# A nanobody against a Bacillota Fic family protein

The binder covers a mostly helical surface of a Fic family protein from Bacillota, where acidic and polar side chains lie among hydrophobic ones, bordered by loops.

Target sequence: MEITDDSREIQNLKKTIEYASSNLQVGNKISYELVNEMHRIILDSVRGSQRNPGQIRTTQNWIGPRGCTIDTATFVPPIPEEVYGLLKNLYEYMNDEFEDPLLVNIALSHMQFETIHAYKDGNGRLGRALIPVQMAMLDQSTPILYMSEILELYKPSYQRNLMECRRGNVSGYIKFFLQCIIDQCNAYITSWIESKKYIKKT

Starting nanobody: QVQLVESGGGLVQVGGSLRLSCVVSGSFVFGFLRGWYRQAPGKRREMVADITGRGSTNYAGSVKGRFTISRDNAKKTSYLQMNNVKPEDTGVYYCRLNIFSDYWGQGTQVTVSS

Here is the predicted structure of the unmutated complex.
């Protein structure tokens, strides 16, 4: 049972990325409905499944050390009344190429998505799932880049860079995010090279 | 490093018009939601209008049909066109950029005189 829960989270991540990519391929856009369904898929029968899958929050949340109150929180996301308007703007930004380079768009979109913190649970998982979905919008030949491994490896720096971006250091966050992409790509290249060596020697 | 500077406030007669401008400094911010808020003396700051990066607008009921929000991304500027102003429109007007944090301008005073 416990083993299948971890395996189910990985399967849910793949399913939600496939769901979103299929919708984008047939001309649909990133929308409340698409991302809500991604959220429902990602929380299906795993931790967080009792915390309103597929539903944007209607209550205030906060981020901080375990047991903190809103007054002692590290970060207080937008009030519920603002969430839909902020998401509308974010999804428009994600769907359209403005003046920002596309990888910068992905970095800023990820930061804003985590800042809005639109769901009761699963925001981190969903925000990370959106990265490869957006990369597929950039270039369909781009491999699916699962960022969870590199962001977990760099978790303290990742969390610090999110907060520094909220304090105005946007360039520092963008550099960190782009470096994570580079490091994840290099990890894939290393694994591919090692697999080729093994196959050749057998 | 993100800074917002309002301009265009001042004294305007009832029924008159005024155009407020907000210039945003900083990189990588012009595609996100821009808003105008106002605060009358002794009252809470209230939303007046906002506009998304693609130009979708939202207005408070008290200003709908009289005020128009717009943006010029090349100039990193948002505008609030105030027409047919009323005494209740008097207050300090703030521009807002809500990306990663709330950024507010210092405000510009609008005073509607009879």
């Amino acid at each position: 049972m416990e083993i299948t829960d971890d395996s189910r989270e990985i399967q849910n991540l793949k399913k939600t990325i496939e769901y979103a990519s299929s919708n984008l391929q047939v001309g649909n856009k990133i929308s409340y409905e698409l991302v809500n369904e991604m959220h429902r898929i990602i929380l299906d029968s795993v931790r967080g499944s009792q915390r309103n899958p597929g539903q944007i929050r209607t209550t205030q949340n906060w981020i901080g050390p375990r047991g903190c109150t809103i007054d002692t929180a590290t970060f207080v996301p937008p009030i519920p009344e603002e969430v839909y308007g902020l998401l509308k703007n974010l999804y428009e930004y994600m769907n359209d190429e403005f003046e920002d380079p596309l990888l910068v768009n992905i970095a800023l979109s990820h930061m804003q998505f985590e800042t809005i913190h639109a769901y009761k649970d699963g925001n981190g998982r969903l925000g990370r799932a959106l990265i490869p979905v957006q990369m597929a919008m950039l270039d369909q030949s781009t491999p699916i880049l699962y960022m969870s491994e590199i962001l977990e490896l760099y978790k303290p720096s990742y969390q610090r860079n999110l907060m520094e971006c909220r304090r105005g250091n946007v360039s520092g966050y963008i550099k960190f995010f782009l470096q994570c992409i580079i490091d994840q790509c290099n990890a894939y290249i290393t694994s591919w090279i090692e697999s080729k060596k093994y196959i050749k020697k057998t | 490093q993100v800074q917002l500077v309002e301009s265009g406030g001042g004294l305007v007669q009832v029924g008159g018009s005024l155009r407020l401008s907000c210039v945003v400094s900083g990189s990588f911010v012009f595609g996100f939601l821009r808003g105008w808020y106002r605060q009358a003396p002794g009252k809470r700051r209230e939303m007046v209008a906002d506009i998304t990066g693609r130009g979708s607008t939202n207005y408070a009921g008290s200003v709908k049909g009289r005020f128009t929000i717009s943006r010029d991304n090349a100039k990193k500027t948002s505008y609030l066109q105030m027409n047919n102003v009323k005494p209740e429109d008097t207050g300090v007007y703030y521009c807002r950029l809500n990306i990663f944090s709330d950024y507010w301008g210092q405000g510009t005073q609008v005073t509607v005189s009879s």

Residues are numbered sequentially along each chain, not by an antibody scheme. All structures and outcomes here are computed, so any effect on binding is a prediction rather than a measurement. Each mutant carries one swap in the nanobody and is compared with the working design, the best so far.

## 1. Gly31 to Leu

Gly31 in CDR1 only grazes the target's Asn89 and Tyr93. With leucine, the modelled interface improves, and the mutant becomes the working design. Leu31 rests against target Tyr93 and Phe98, and its backbone hydrogen-bonds to Asn89. The binder's Asn98 also gains a hydrogen bond to target Gln112. Covering aromatic surface that glycine cannot reach probably explains the gain.

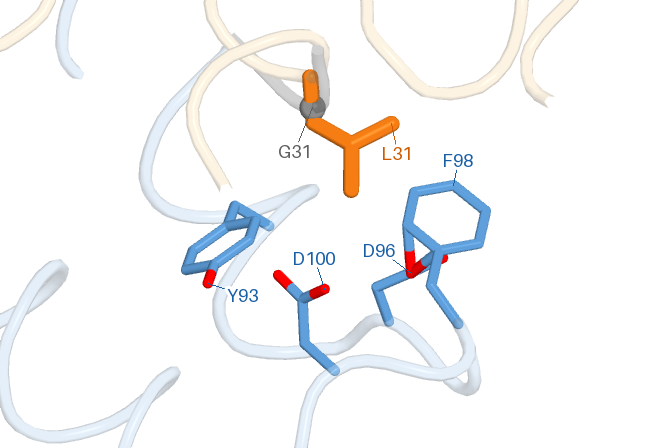
Gly31 to Leu, with the old side chain in gray, the new in orange, and target Tyr93, Asp96, Phe98 and Asp100 in blue. Here and below, any dashes link polar atoms that lie close in one sampled model; the text follows the consensus of the predictions, so the two can differ.

## 2. Arg96 to Gln

Arg96 in CDR3 forms a salt bridge with target Glu82. The modelled interface deteriorates sharply, and arginine stays. Gln96 holds no lasting contact, and although the binder's Ile99 reaches target Met111, its Phe100 loses Leu108 and Gln112. The charge pair, which the shorter, neutral glutamine cannot form, may help seat the whole loop.

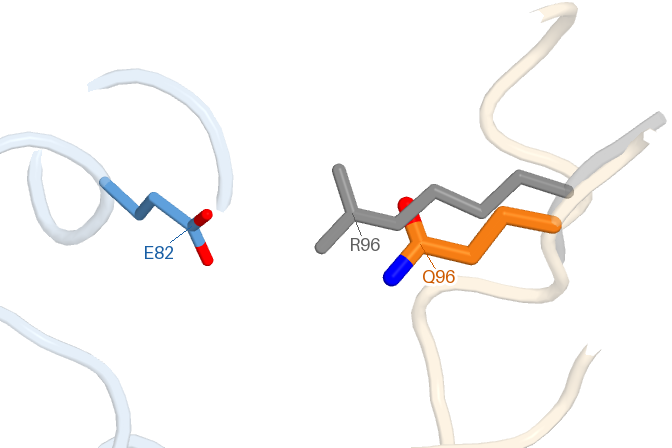
Arg96 to Gln, with target Glu82.

## 3. Phe100 to Ile

Phe100 in CDR3 nestles among target Leu108, Met111, Gln112, Cys165, Arg166 and Val170, with a backbone hydrogen bond to Gln112. Isoleucine makes the modelled interface deteriorate badly and is discarded. It merely brushes target Phe75, Gln112, Thr115 and Arg166, and the binder's Arg54 and Asn98 lose hydrogen bonds. New contacts from binder Phe28 and Tyr103 do not compensate. A smaller, branched side chain apparently cannot fill the ring's pocket.

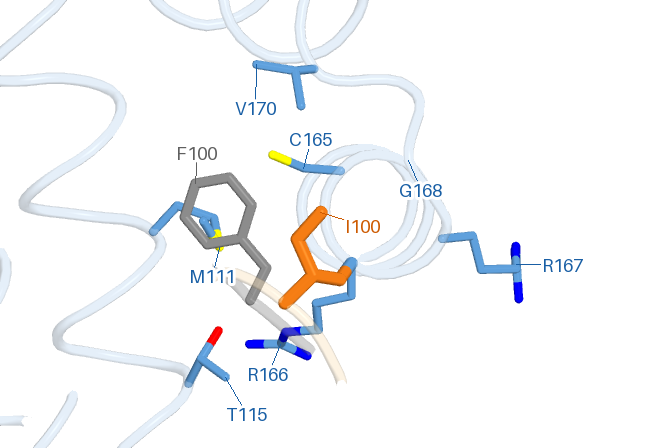
Phe100 to Ile, with target residues including Met111, Thr115, Cys165, Arg166 and Val170.

## 4. Phe100 to Leu

Leucine, which branches farther from the backbone, replaces the same ring in the pocket lined by target Met111 and Val170. Again the modelled interface deteriorates greatly, so phenylalanine remains. Leu100 retains only target Arg166, and the binder's Asn98 loses a hydrogen bond to Gln112. Hydrophobicity alone seems insufficient without the ring's size and flatness.

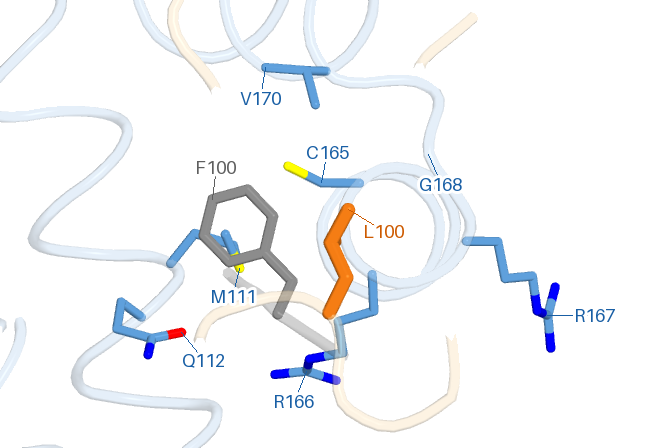
Phe100 to Leu, with target residues including Met111, Gln112, Cys165, Arg166 and Val170.

## 5. Thr52 to Arg

Thr52 in CDR2 lies against target Lys88 and Glu92 and hydrogen-bonds to the latter. A severe deterioration of the modelled interface rules this mutant out. It has no reliable predicted placement on the target. Arginine might pair with a glutamate elsewhere, but here it removes a close-fitting hydroxyl and probably brings bulk and positive charge too near Lys88.

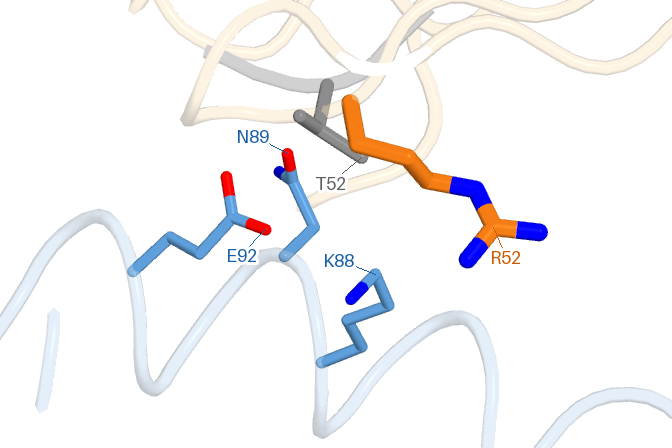
Thr52 to Arg, with the mutant laid onto the earlier design's pose beside target Lys88, Asn89 and Glu92.

## 6. Phe100 to Val

Valine takes the place of the ring that spans target Leu108, Met111, Gln112, Cys165, Arg166 and Val170. The modelled interface deteriorates steeply, and the swap is dropped. Val100 only skims target Phe75, Gln112 and Thr115. Like isoleucine and leucine, it is presumably too small to anchor CDR3 in the pocket.

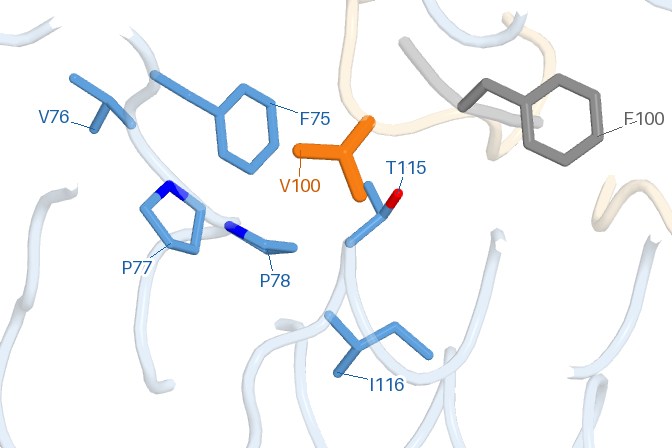
Phe100 to Val, with the old binder laid onto the new pose near target residues including Phe75, Pro78 and Thr115.

## 7. Ser56 to Arg

Ser56 in CDR2 makes only glancing contact with target Glu92. With arginine the modelled interface deteriorates drastically, so serine is retained. The mutant cannot be placed on the target with confidence. Crowding or repulsion near target Lys88 is possible, but serine's faint contact does not explain so large a loss.

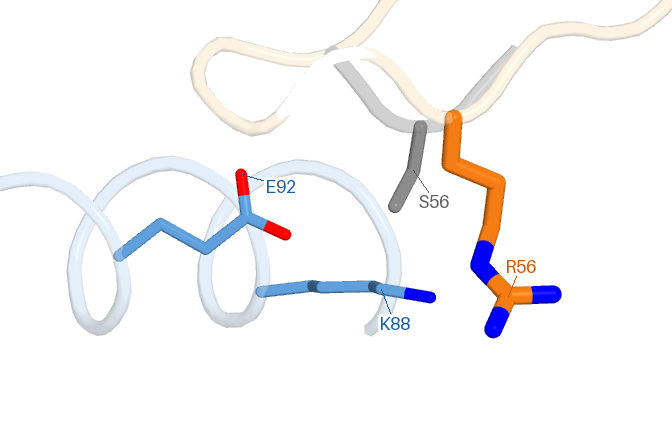
Ser56 to Arg, with target Lys88 and Glu92.

## 8. Gly53 to Ile

Gly53 in CDR2 contributes a backbone hydrogen bond to target Asn89. The modelled interface improves, and Ile53 joins Leu31 in the working design. The hydrogen bond survives, while the new side chain meets target Glu92 and Phe98. It likely adds nonpolar contact without disturbing the backbone.

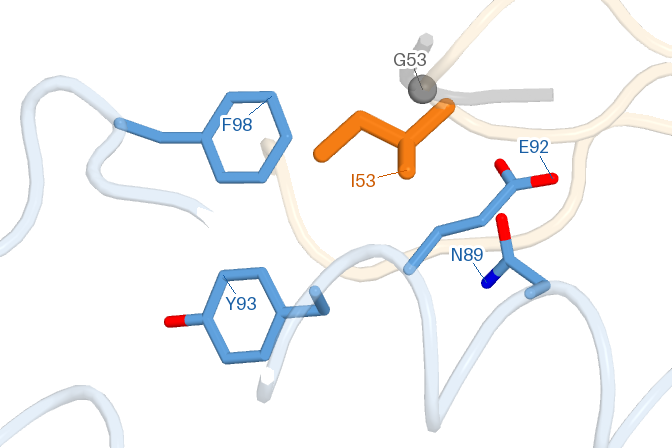
Gly53 to Ile, with target Asn89, Glu92, Tyr93 and Phe98.

## 9. Leu31 to Ile

Leu31 now contacts target Tyr93, Leu108 and Gln112, and its backbone bonds to Asn89. Isoleucine leaves the modelled interface essentially unchanged, and leucine stays. Ile31 keeps Tyr93 and the hydrogen bond while giving up the other contacts, which suggests that those matter less.

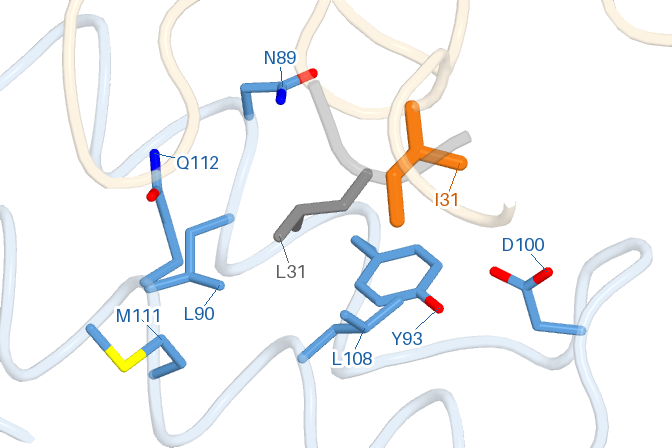
Leu31 to Ile, with target residues including Asn89, Tyr93, Leu108 and Gln112.

## 10. Leu31 to Phe

An aromatic ring replaces the leucine beside target Asn89, Tyr93, Leu108 and Gln112. The modelled interface holds about level, and the working design keeps Leu31. Phe31 preserves the Asn89 bond and lies against target Tyr93 and Phe98. This site seems to accept hydrophobic side chains of varied shape, provided they reach Tyr93.

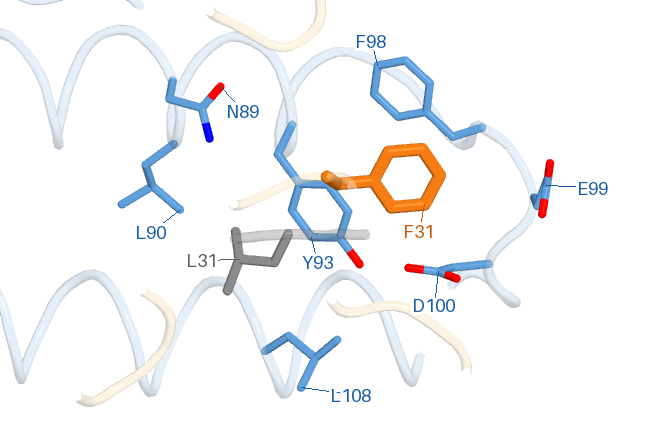
Leu31 to Phe, with target residues including Asn89, Tyr93, Phe98 and Leu108.

## 11. Phe30 to Gly

Phe30 in CDR1 leans on Glu99 in a target loop. Removing the ring makes little difference to the modelled interface, and the swap is not adopted. Gly30 has no persistent contact, and the binder's Leu31 loses its backbone bond to target Asn89. A ring against a charged loop residue probably contributes little.

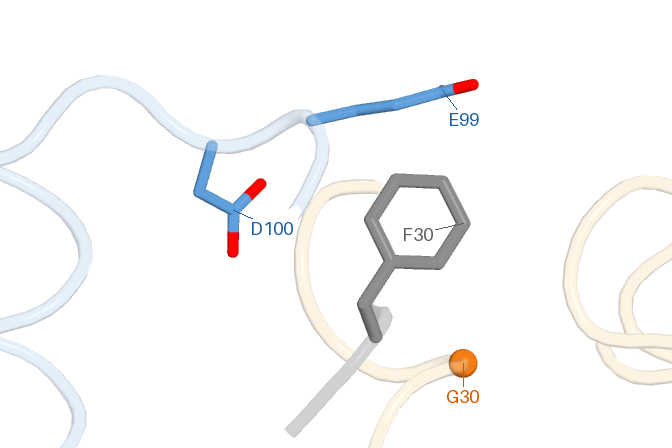
Phe30 to Gly, with target Glu99 and Asp100.

## 12. Ile99 to Pro

Ile99 in CDR3 touches target Gln112. The modelled interface deteriorates heavily, so isoleucine is kept. Pro99 makes no stable contact, the binder shifts position, and its Ile53 loses target Phe98. Proline restricts the backbone and lacks an amide hydrogen, so it may distort the loop beside the binder's Phe100.

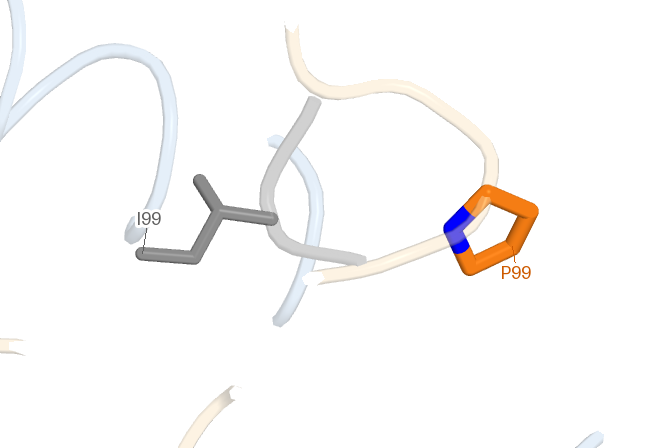
Ile99 to Pro, with the old binder laid onto the new pose and no target residue close enough to draw.

## 13. Tyr103 to Asn

Tyr103 in CDR3 sits against target Arg167. Here the modelled interface deteriorates, and tyrosine remains. Asn103 falls out of contact, although binder Phe28 gains target Asp100 and binder Phe32 gains Leu108. An aromatic ring offers arginine a broad face that a small amide probably cannot replace.

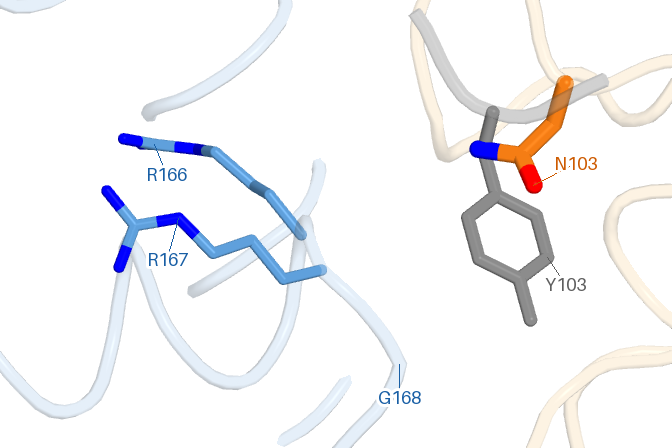
Tyr103 to Asn, with target Arg166, Arg167 and Gly168.

## 14. Phe28 to Thr

Phe28 in CDR1 covers target Val104 and Ile174. The modelled interface is much the same with threonine, and the working design is left alone. Thr28 keeps neither contact. This hydrophobic patch may be peripheral, though the contacts do not explain why leaving it costs so little.

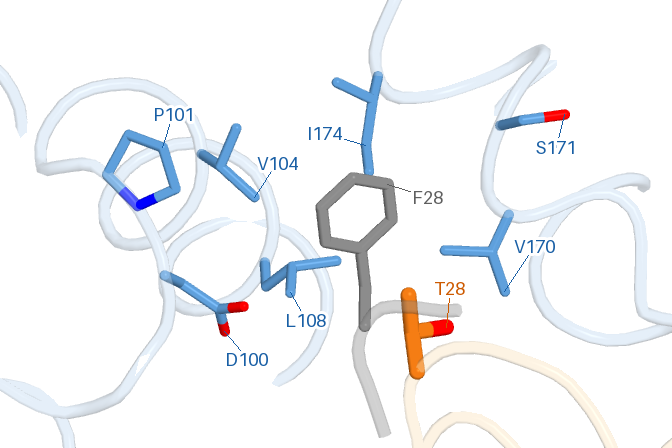
Phe28 to Thr, with target residues including Val104, Leu108 and Ile174.

## 15. Thr52 to Ile

Thr52 now touches target Lys88, Asn89 and Glu92, still hydrogen-bonding to Glu92. With isoleucine the modelled interface deteriorates, and threonine stays. Ile52 touches only Glu92, without the hydrogen bond, while binder Leu31 and Arg54 lose their backbone bonds to target Asn89 and Glu92, respectively. Together with the arginine mutant, this suggests a need for a small side chain with a hydroxyl.

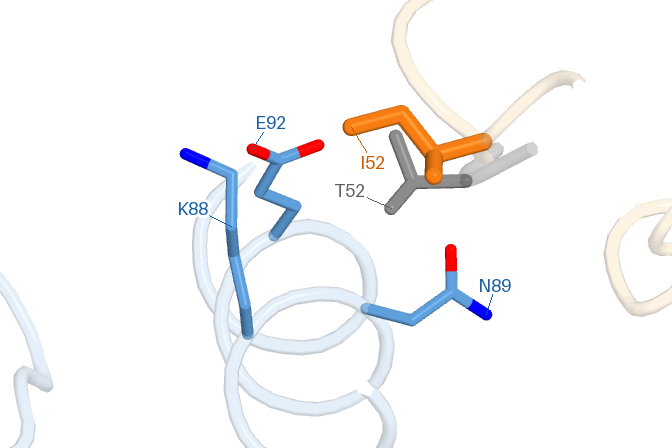
Thr52 to Ile, with target Lys88, Asn89 and Glu92.

## 16. Asn98 to Phe

The binder's Asn98 in CDR3 contacts target Leu86, and its backbone hydrogen-bonds to Gln112. Phenylalanine improves the modelled interface and enters the working design. It keeps both interactions and adds side-chain contact with target Pro78, Gln112 and Thr115. The larger ring likely fills a partly nonpolar hollow better than asparagine does.

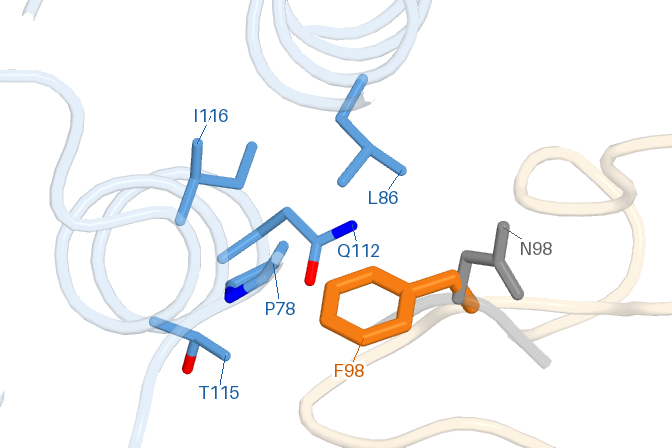
Asn98 to Phe, with target Pro78, Leu86, Gln112, Thr115 and Ile116.

## 17. Arg34 to Met

Arg34 in CDR1 rests on target Leu86. No clear change in the modelled interface follows, so arginine is retained. Met34 has no consistent contact, but binder Leu33 picks up target Gly85 and Leu86, and binder Phe30 reaches Asp100. Binder Phe28, Leu31 and Phe32 lose target Val104, Phe98 and Tyr93, respectively. These gains and losses may roughly cancel.

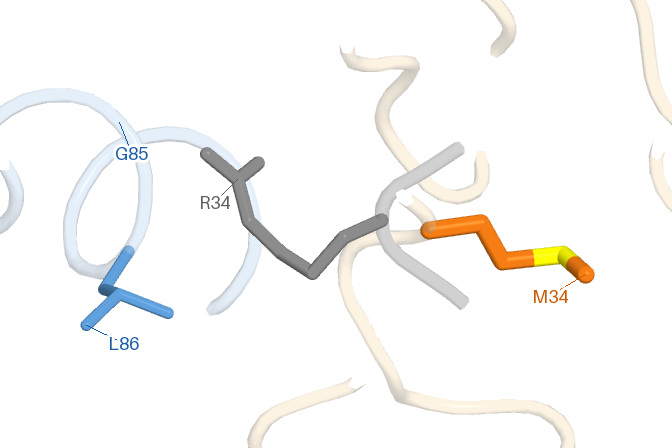
Arg34 to Met, with target Gly85 and Leu86.

## 18. Ile53 to Met

Ile53 now fits against target Asn89, Glu92, Tyr93 and Phe98, with backbone hydrogen bonds to Asn89 and Glu92. The modelled interface deteriorates, and isoleucine stays. Met53 touches the same residues but loses the Glu92 bond, while binder Arg54 gains contact with target Asp96. The stiffer, branched isoleucine may hold CDR2 in place better than flexible methionine.

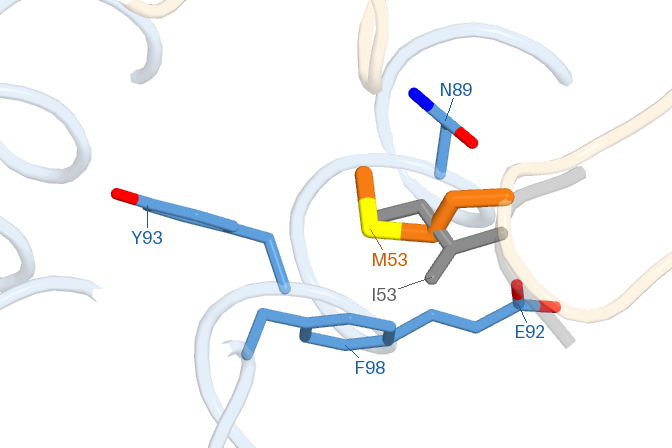
Ile53 to Met, with target Asn89, Glu92, Tyr93 and Phe98.

## The final design and what this target wants

The best design combines Gly31 to Leu, Gly53 to Ile and Asn98 to Phe. Its modelled interface is greatly improved over the start and is predicted with confidence.

Final nanobody: QVQLVESGGGLVQVGGSLRLSCVVSGSFVFLFLRGWYRQAPGKRREMVADITIRGSTNYAGSVKGRFTISRDNAKKTSYLQMNNVKPEDTGVYYCRLFIFSDYWGQGTQVTVSS

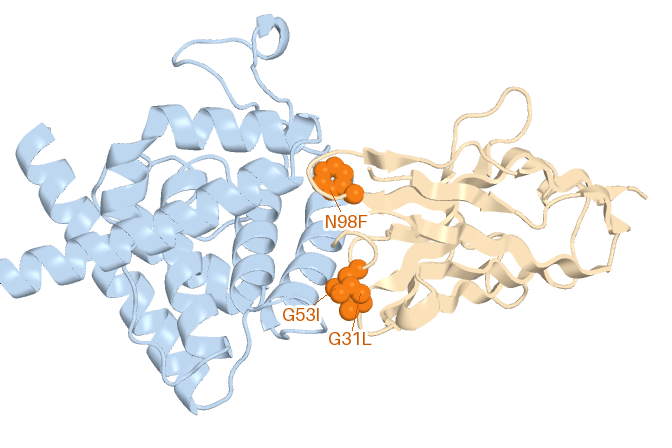
The final complex, with the target in pale blue, the binder in pale orange and the side chains that differ from the start as orange spheres.

In CDR3, the predictions favor phenylalanine at binder position 100, filling the pocket around target Met111, Cys165 and Val170, and another at 98, beside target Pro78, Leu86 and Thr115. Both make backbone hydrogen bonds to target Gln112. They also favor Arg96 for its salt bridge to target Glu82, and Tyr103 for its ring against target Arg167.

Along the target helix bearing Asn89, Glu92 and Tyr93, the predictions favor the small hydroxyl-bearing Thr52, the branched Ile53, and a hydrophobic residue at binder position 31, where leucine, isoleucine and phenylalanine perform alike. Binder positions 28, 30 and 34 tolerate the single swap tried at each.

The swaps predicted to cost most are smaller aliphatic residues at binder position 100, glutamine at 96, proline at 99, and arginine at 52 or 56. Isoleucine at 52, methionine at 53 and asparagine at 103 carry smaller predicted penalties and are also best avoided.